The target is a gelsolin-like domain-containing protein from a Thorarchaeota archaeon, possibly just one domain of it.

Target sequence: MATAYQMHDDGTTEEVKFEKSGLSDDGVYCIVDDSSKSIFLWKGRNADVRSKFVGARAASQIRSQHGNGYRVHPIDAGEEPSDFWDSFD

The binder is a nanobody, starting from: DVQLQESGGGLVQAGGSLRLSCAASGSIRSLLFMGWWRQAPGKEREFVARITTSGNTYLADSVKGRFTISIDSAENTLALQMNRLKPEDTAVYYCFAFNLTPYWGQGTQVTVSS

Backbone model:
């Protein structure tokens, strides 16, 4: 089961519902998939620079607090691997 | 700032059960997740379980099927129900909370005798 966190340009974050239709092109998200031990830093096409920076820092902090084996994978919206949306439990 | 206080540790025979509690206070509305880590003598601290604000849980493979993590949002209390305890579960258990900054409790000793 994946957990999604939305990053805001003021440095705040919040958990959001993870759905393909729920990720905004204006937003930056950290998507934690425990089955693959992956943290996907998903960056919307229109995301501002501050939100991208907040997201990268947040992904690193989340990784450090999730135990061994978690890895951060940056993803730009529209450049997802072809099975990305179908690979989550 | 967030303050965490664990309770419920103790001595128990193998096969027994314990329930750990962690009371959270302070700036808790911004927390992203809470959880438990443990550290056995001579070993590195290891992940046990976590729970998100939406109630999603994840447990380490070594405790799946035996431990359950839950949160009482009305009392801001995190719990770890530990069943079918083994001597290998002997450790100091730390409550953990995260909002891009890690917060740790002081730890509570769990000792499982054979």
């Amino acid at each position: 089961m994946a957990t999604a966190y939305q990053m805001h340009d003021d440095g705040t974050t919040e958990e959001v519902k993870f759905e393909k239709s729920g990720l905004s092109d204006d937003g930056v998200y950290c998507i934690v998939d425990d089955s693959s031990k992956s943290i996907f830093l998903w960056k919307g096409r229109n995301a501002d620079v501050r939100s991208k920076f907040v997201g990268a820092r947040a992904a690193s902090q989340i990784r450090s607090q999730h135990g061994n084996g978690y890895r951060v994978h940056p993803i730009d919206a529209g450049e997802e691997p072809s099975d990305f949306w179908d690979s989550f439990d | 700032d967030v303050q965490l206080q664990e309770s419920g540790g103790g001595l128990v025979q193998a096969g027994g059960s314990l329930r750990l509690s962690c009371a959270a206070s302070g700036s808790i509305r911004s927390l992203l997740f809470m959880g438990w880590w443990r550290q056995a003598p001579g070993k590195e601290r290891e992940f046990v379980a976590r729970i998100t604000t939406s109630g999603n849980t994840y447990l380490a493979d070594s405790v799946k099927g035996r431990f359950t993590i839950s949160i009482d949002s009305a009392e801001n209390t995190l719990a770890l129900q530990m069943n079918r305890l083994k001597p290998e579960d002997t450790a100091v258990y730390y409550c953990f909370a995260f909002n891009l900054t890690p917060y740790w409790g002081q730890g509570t000793q769990v000792t499982v005798s054979s």

The site spans the target's N-terminal strands (T3, Y5, T13, E15), a loop carrying D34, and a helix running through Q61, I62, Q65 and H66. Numbering is sequential along each chain, with no antibody scheme. All structures and binding outcomes here come from prediction, and none has been measured. Each mutant is built on the best design so far, called the template.

## Mutant 1: L100N

The binder's L100, in CDR3, rests against the target's T13 and A58. L100N leaves the predicted hold on the target about as it was. The asparagine hydrogen-bonds to target T13 and the backbone of G11, which plausibly offsets the lost hydrophobic contact. The template keeps leucine.

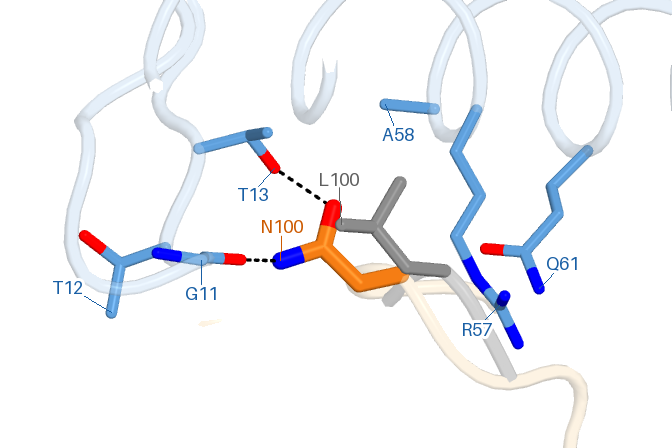
L100N near target G11, T13 and A58, with the old side chain gray, the new one orange and target residues blue. Dashes in these pictures mark polar contacts in a single prediction; the discussion ignores those that don't recur across predictions.

## Mutant 2: L32F

In CDR1, L32 sits against the target's Y5 and T13. With L32F included, the binder is expected to underperform the template. No reliable binding pose emerges, so we can only guess that the ring is too bulky here. Leucine stays.

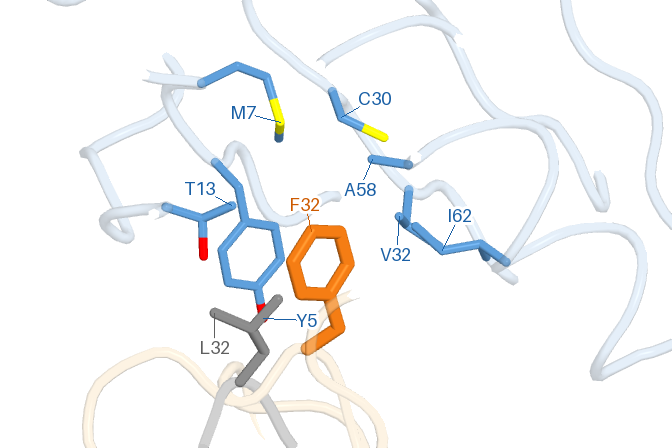
L32F with target Y5, T13 and I62.

## Mutant 3: N56Y

N56, in CDR2, hydrogen-bonds to the target's T3. Predicted binding after N56Y is stronger. The tyrosine lies against target M1 and D34 and hydrogen-bonds to D34, so its longer reach and hydroxyl probably both help. This becomes the template.

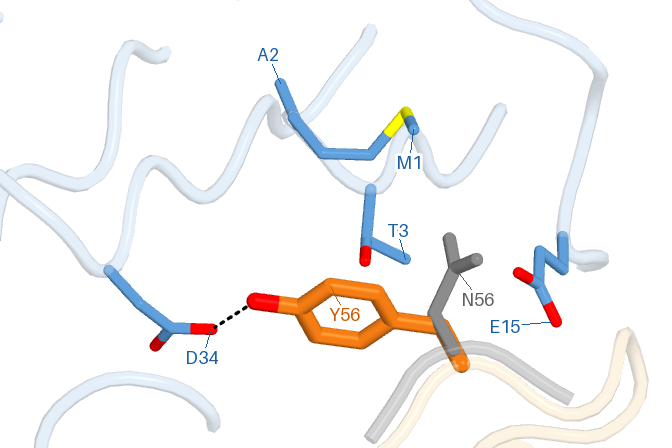
N56Y with target M1, T3 and D34.

## Mutant 4: F98W

CDR3's F98 leans on Q61, I62 and Q65 of the target helix. F98W loosens the modelled hold. Tryptophan picks up target A58 and a hydrogen bond to Q61 but gives up Q65, apparently a poor trade in this template. The mutation is set aside.

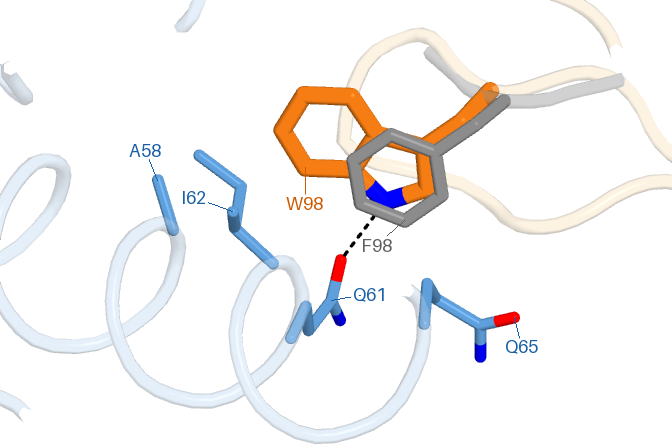
F98W with target A58, Q61, I62 and Q65.

## Mutant 5: Y58L

The binder's Y58, in CDR2, rests against the target's D34. Carrying Y58L, the binder is predicted to fall far behind the template. It finds no dependable pose, perhaps because leucine is a poor substitute for a flat, polar-tipped ring beside an acid. Tyrosine stays.

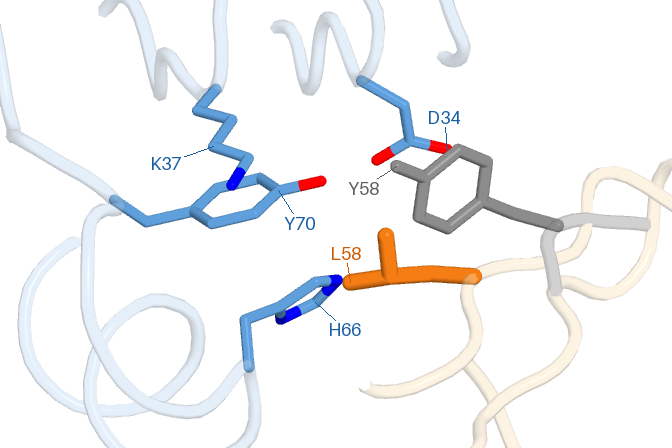
Y58L with target D34, H66 and Y70.

## Mutant 6: P102S

P102, in CDR3, touches the target's Q65. Computed binding after P102S is about the same. Serine replaces the packing with a hydrogen bond to that glutamine, seemingly an even exchange. The template is unchanged.

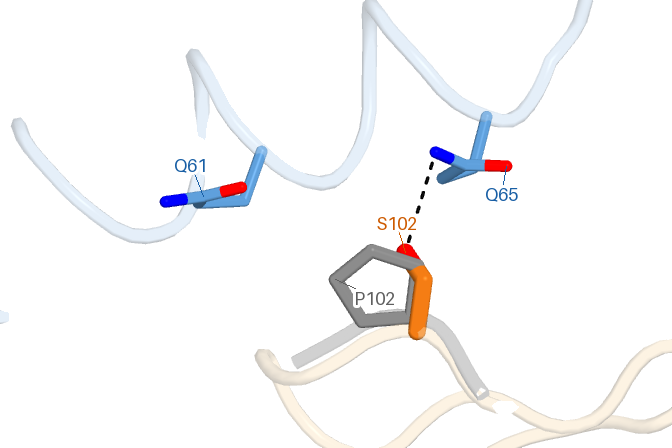
P102S with target Q61 and Q65.

## Mutant 7: T53S + S54R + F98W + P102S

In CDR2, T53 and S54 each hydrogen-bond to the target's E15 through both backbone and side chain. In CDR3, F98 contacts target Q61, I62 and Q65, and P102 contacts Q65. Together, the four mutations tighten the predicted hold, and all enter the template.

S53 keeps both kinds of bond to target E15. R54 keeps the backbone bond and stretches along target E15, V16 and K17. W98 again reaches target A58, Q61 and I62, while S102 only grazes Q65. Nearby, the binder's L100 loses target A58, and its F33 gains Y5 and I62. Neither CDR3 mutation helped alone, so the gain may come from CDR2 or from the combination, and no single change can take the credit.

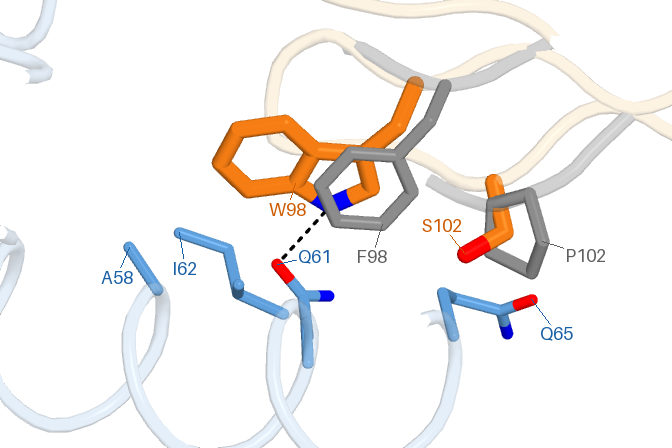
F98W + P102S with target A58, Q61, I62 and Q65.

## Mutant 8: Y56L

The binder's Y56 now lies against target M1, T3 and D34 and hydrogen-bonds to D34. With Y56L, the binder is expected to do far worse than the template. Leucine only brushes target M1, A2, T3 and E15, and D34 is lost, suggesting that hydrophobic bulk alone is not enough. Tyrosine stays.

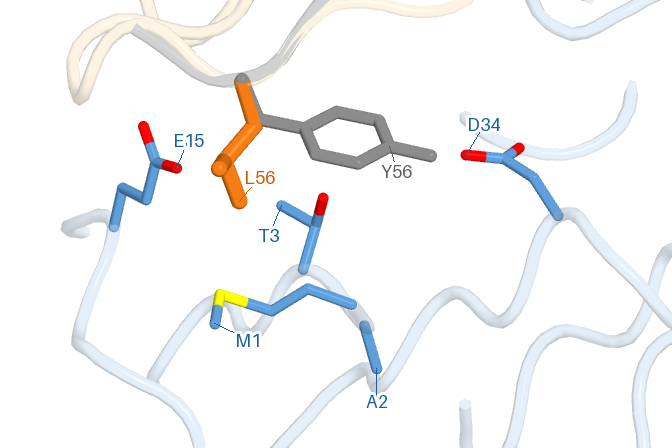
Y56L with target M1, T3, E15 and D34.

## Mutant 9: Y56N

Y56N restores the starting residue in place of the tyrosine that spans target M1, T3 and D34. Predicted binding is weaker. Asparagine just skims target T3 and E15. It is polar but seems too short to reach D34, and the template keeps Y56.

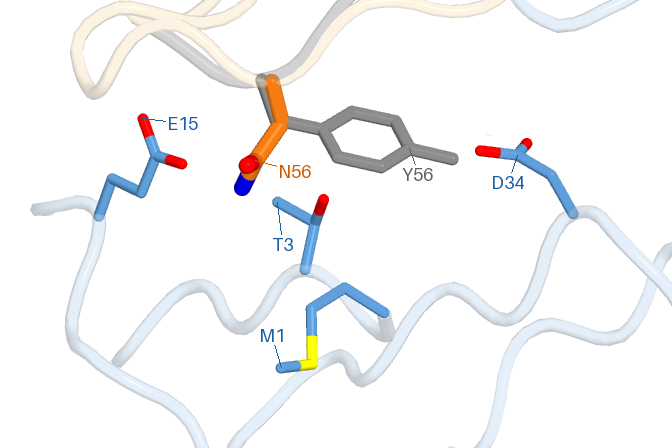
Y56N with target M1, T3, E15 and D34.

## Mutant 10: Y58T

The binder's Y58 still rests on target D34. Y58T leaves the modelled hold looser. Threonine hydrogen-bonds to D34, but the neighboring Y56 loses both its bond and its packing there. Along with the leucine result, this suggests that the ring at 58 helps organize the contact with D34. Y58 stays.

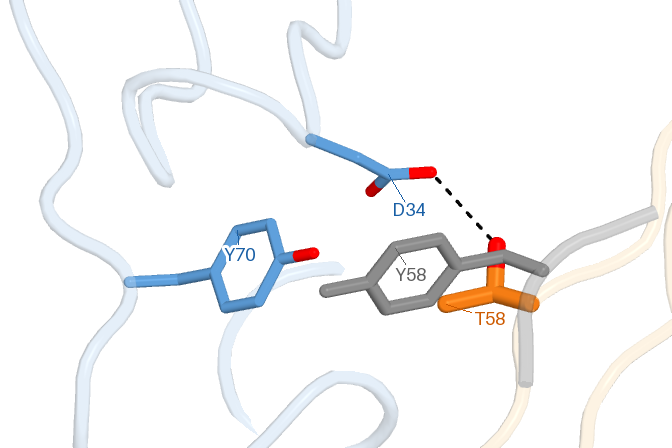
Y58T with target D34 and Y70.

## Mutant 11: F33Y + R50D + R54L + F96L

The binder's F33 touches target Y5, I62, Q65 and H66, while R50 forms a salt bridge with D34 and a hydrogen bond to H66. R54 runs along target E15 to K17, and F96 rests on Q65. With all four mutations, the binder is predicted to trail the template badly.

No trustworthy pose appears. R50D is a natural suspect, since it would put one negative charge beside another, but its effect is not isolated. None of the four is kept.

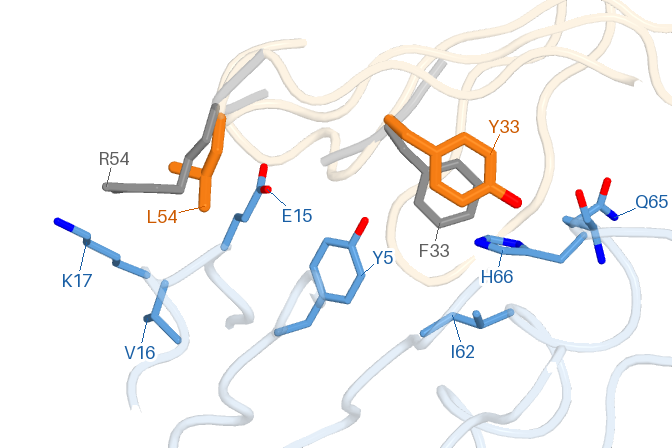
F33Y + R54L laid onto the template's pose, with target Y5, E15, K17, I62 and H66.

## Mutant 12: L100N

In the current template, L100 contacts the target's T13 and V54, and its backbone hydrogen-bonds to Q61. Predicted binding after L100N is far stronger. Asparagine again bonds to target T13 and the G11 backbone. The binder's W37 and R50 also gain hydrogen bonds to the backbone of target Q65 and H66, respectively.

The same mutation made little difference earlier. Perhaps, with W98 now covering target A58, leucine has less to offer and a polar anchor seats the binder better. This becomes the template.

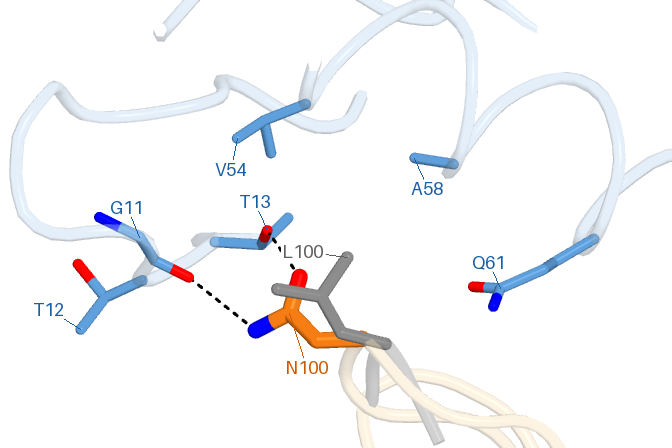
L100N with target G11, T13, V54 and Q61.

## Mutant 13: L32I + S53A + R54Y + Y58D

L32 contacts the target's Y5 and T13, S53 and R54 grip its E15, and Y58 rests on its D34. These four mutations leave the computed hold much looser.

The binder adopts a different pose, with I32 on target W42 and I75, A53 on P81, Y54 on E80 and P81, and D58 salt-bridged to R71. Disturbing several anchors at once probably costs it the original site, though the blame cannot be divided. All four are dropped.

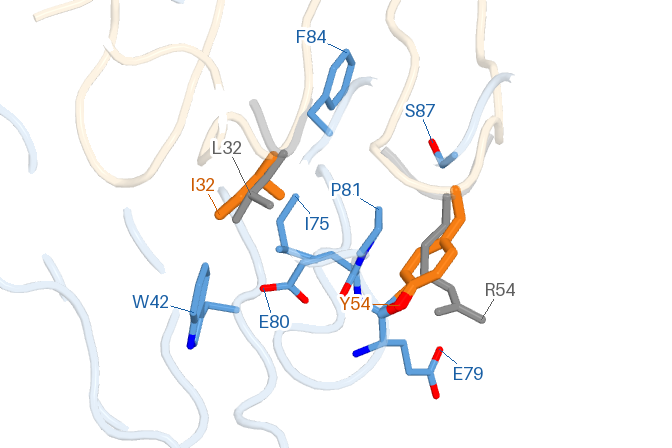
R54Y + L32I with target W42, I75, E80 and P81, the template superimposed on the mutant's pose.

## Mutant 14: R29S

R29, in CDR1, has no lasting contact with the target. With R29S, the binder is expected to track the template closely. Serine makes no stable contact either, which likely explains the indifference. Arginine stays.

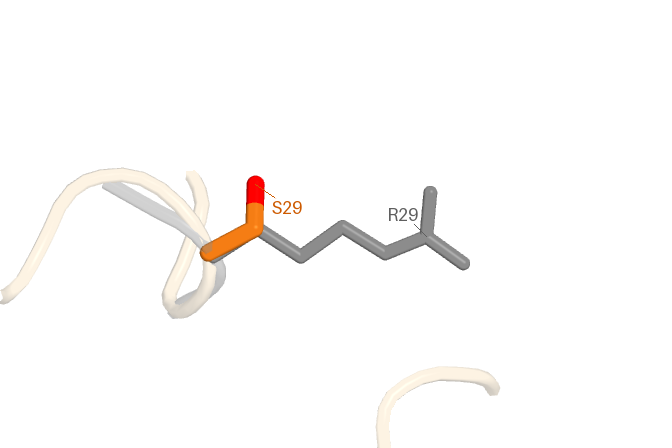
R29S, with no target residue near enough to draw.

## Mutant 15: R54W

The binder's R54 lies along target E15, V16 and K17, with a backbone bond to E15. Modelled binding after R54W is much weaker, and no convincing pose remains. Both serine and flexible arginine fit here, so a broad, rigid ring may be hard to accommodate against the strand. R54 stays.

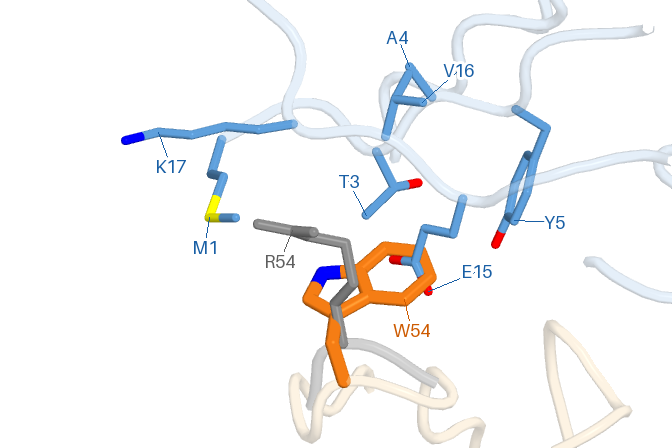
R54W laid onto the template's pose, with target E15, V16 and K17.

## Mutant 16: S53I

The binder's S53 hydrogen-bonds to target E15 through backbone and side chain. S53I greatly loosens the predicted hold. Isoleucine keeps the backbone bond and presses against E15, while the neighboring R54 loses target V16 and K17. Threonine and serine both offer the glutamate a hydroxyl, and losing it probably matters. Serine stays.

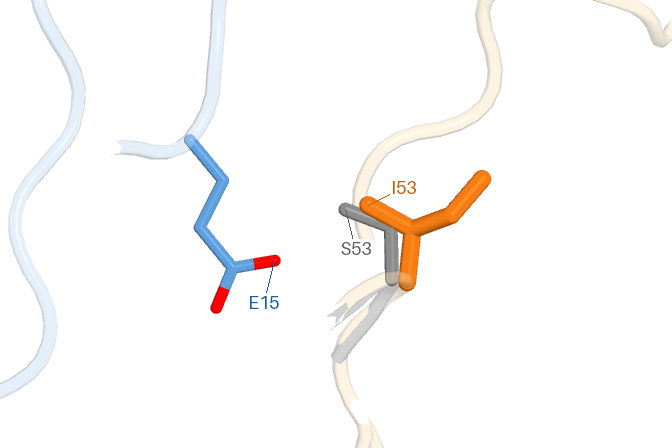
S53I with target E15.

## What the target wants

The best design is mutant 12, which carries T53S + S54R + N56Y + F98W + L100N + P102S and is predicted to bind far better than the starting nanobody.

Final sequence: DVQLQESGGGLVQAGGSLRLSCAASGSIRSLLFMGWWRQAPGKEREFVARITSRGYTYLADSVKGRFTISIDSAENTLALQMNRLKPEDTAVYYCFAWNNTSYWGQGTQVTVSS

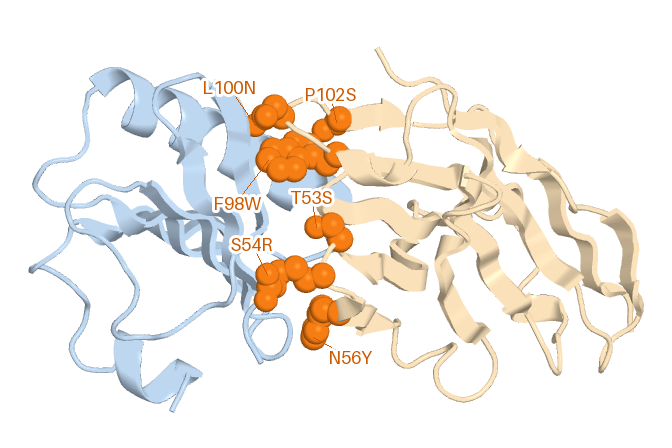
The final complex, with the target pale blue, the binder pale orange and side chains that differ from the start as orange spheres.

The predictions favor polar partners for two of the target's acids. E15 is held by the binder's T52, a small hydroxyl side chain at 53 and the backbone at 53 and 54, with R54 lying along the strand. Target D34 takes a salt bridge from R50 and is best served by tyrosines at both 56 and 58.

The target helix is covered mostly by aromatics, including the binder's F33, W37, F96 and W98, although tryptophan at 98 succeeds only alongside other mutations. Against the target's strands, the models prefer leucine at binder position 32 and, once the mutations of mutant 7 are present, asparagine at 100, bonding to target G11 and T13. Binder positions 29 and 102 tolerate serine.

The predictions argue against large rings at binder positions 32 and 54, a hydrophobic side chain at 53, and smaller replacements for either tyrosine. Acids facing target D34 also look unwise, though they appear only in combined mutants.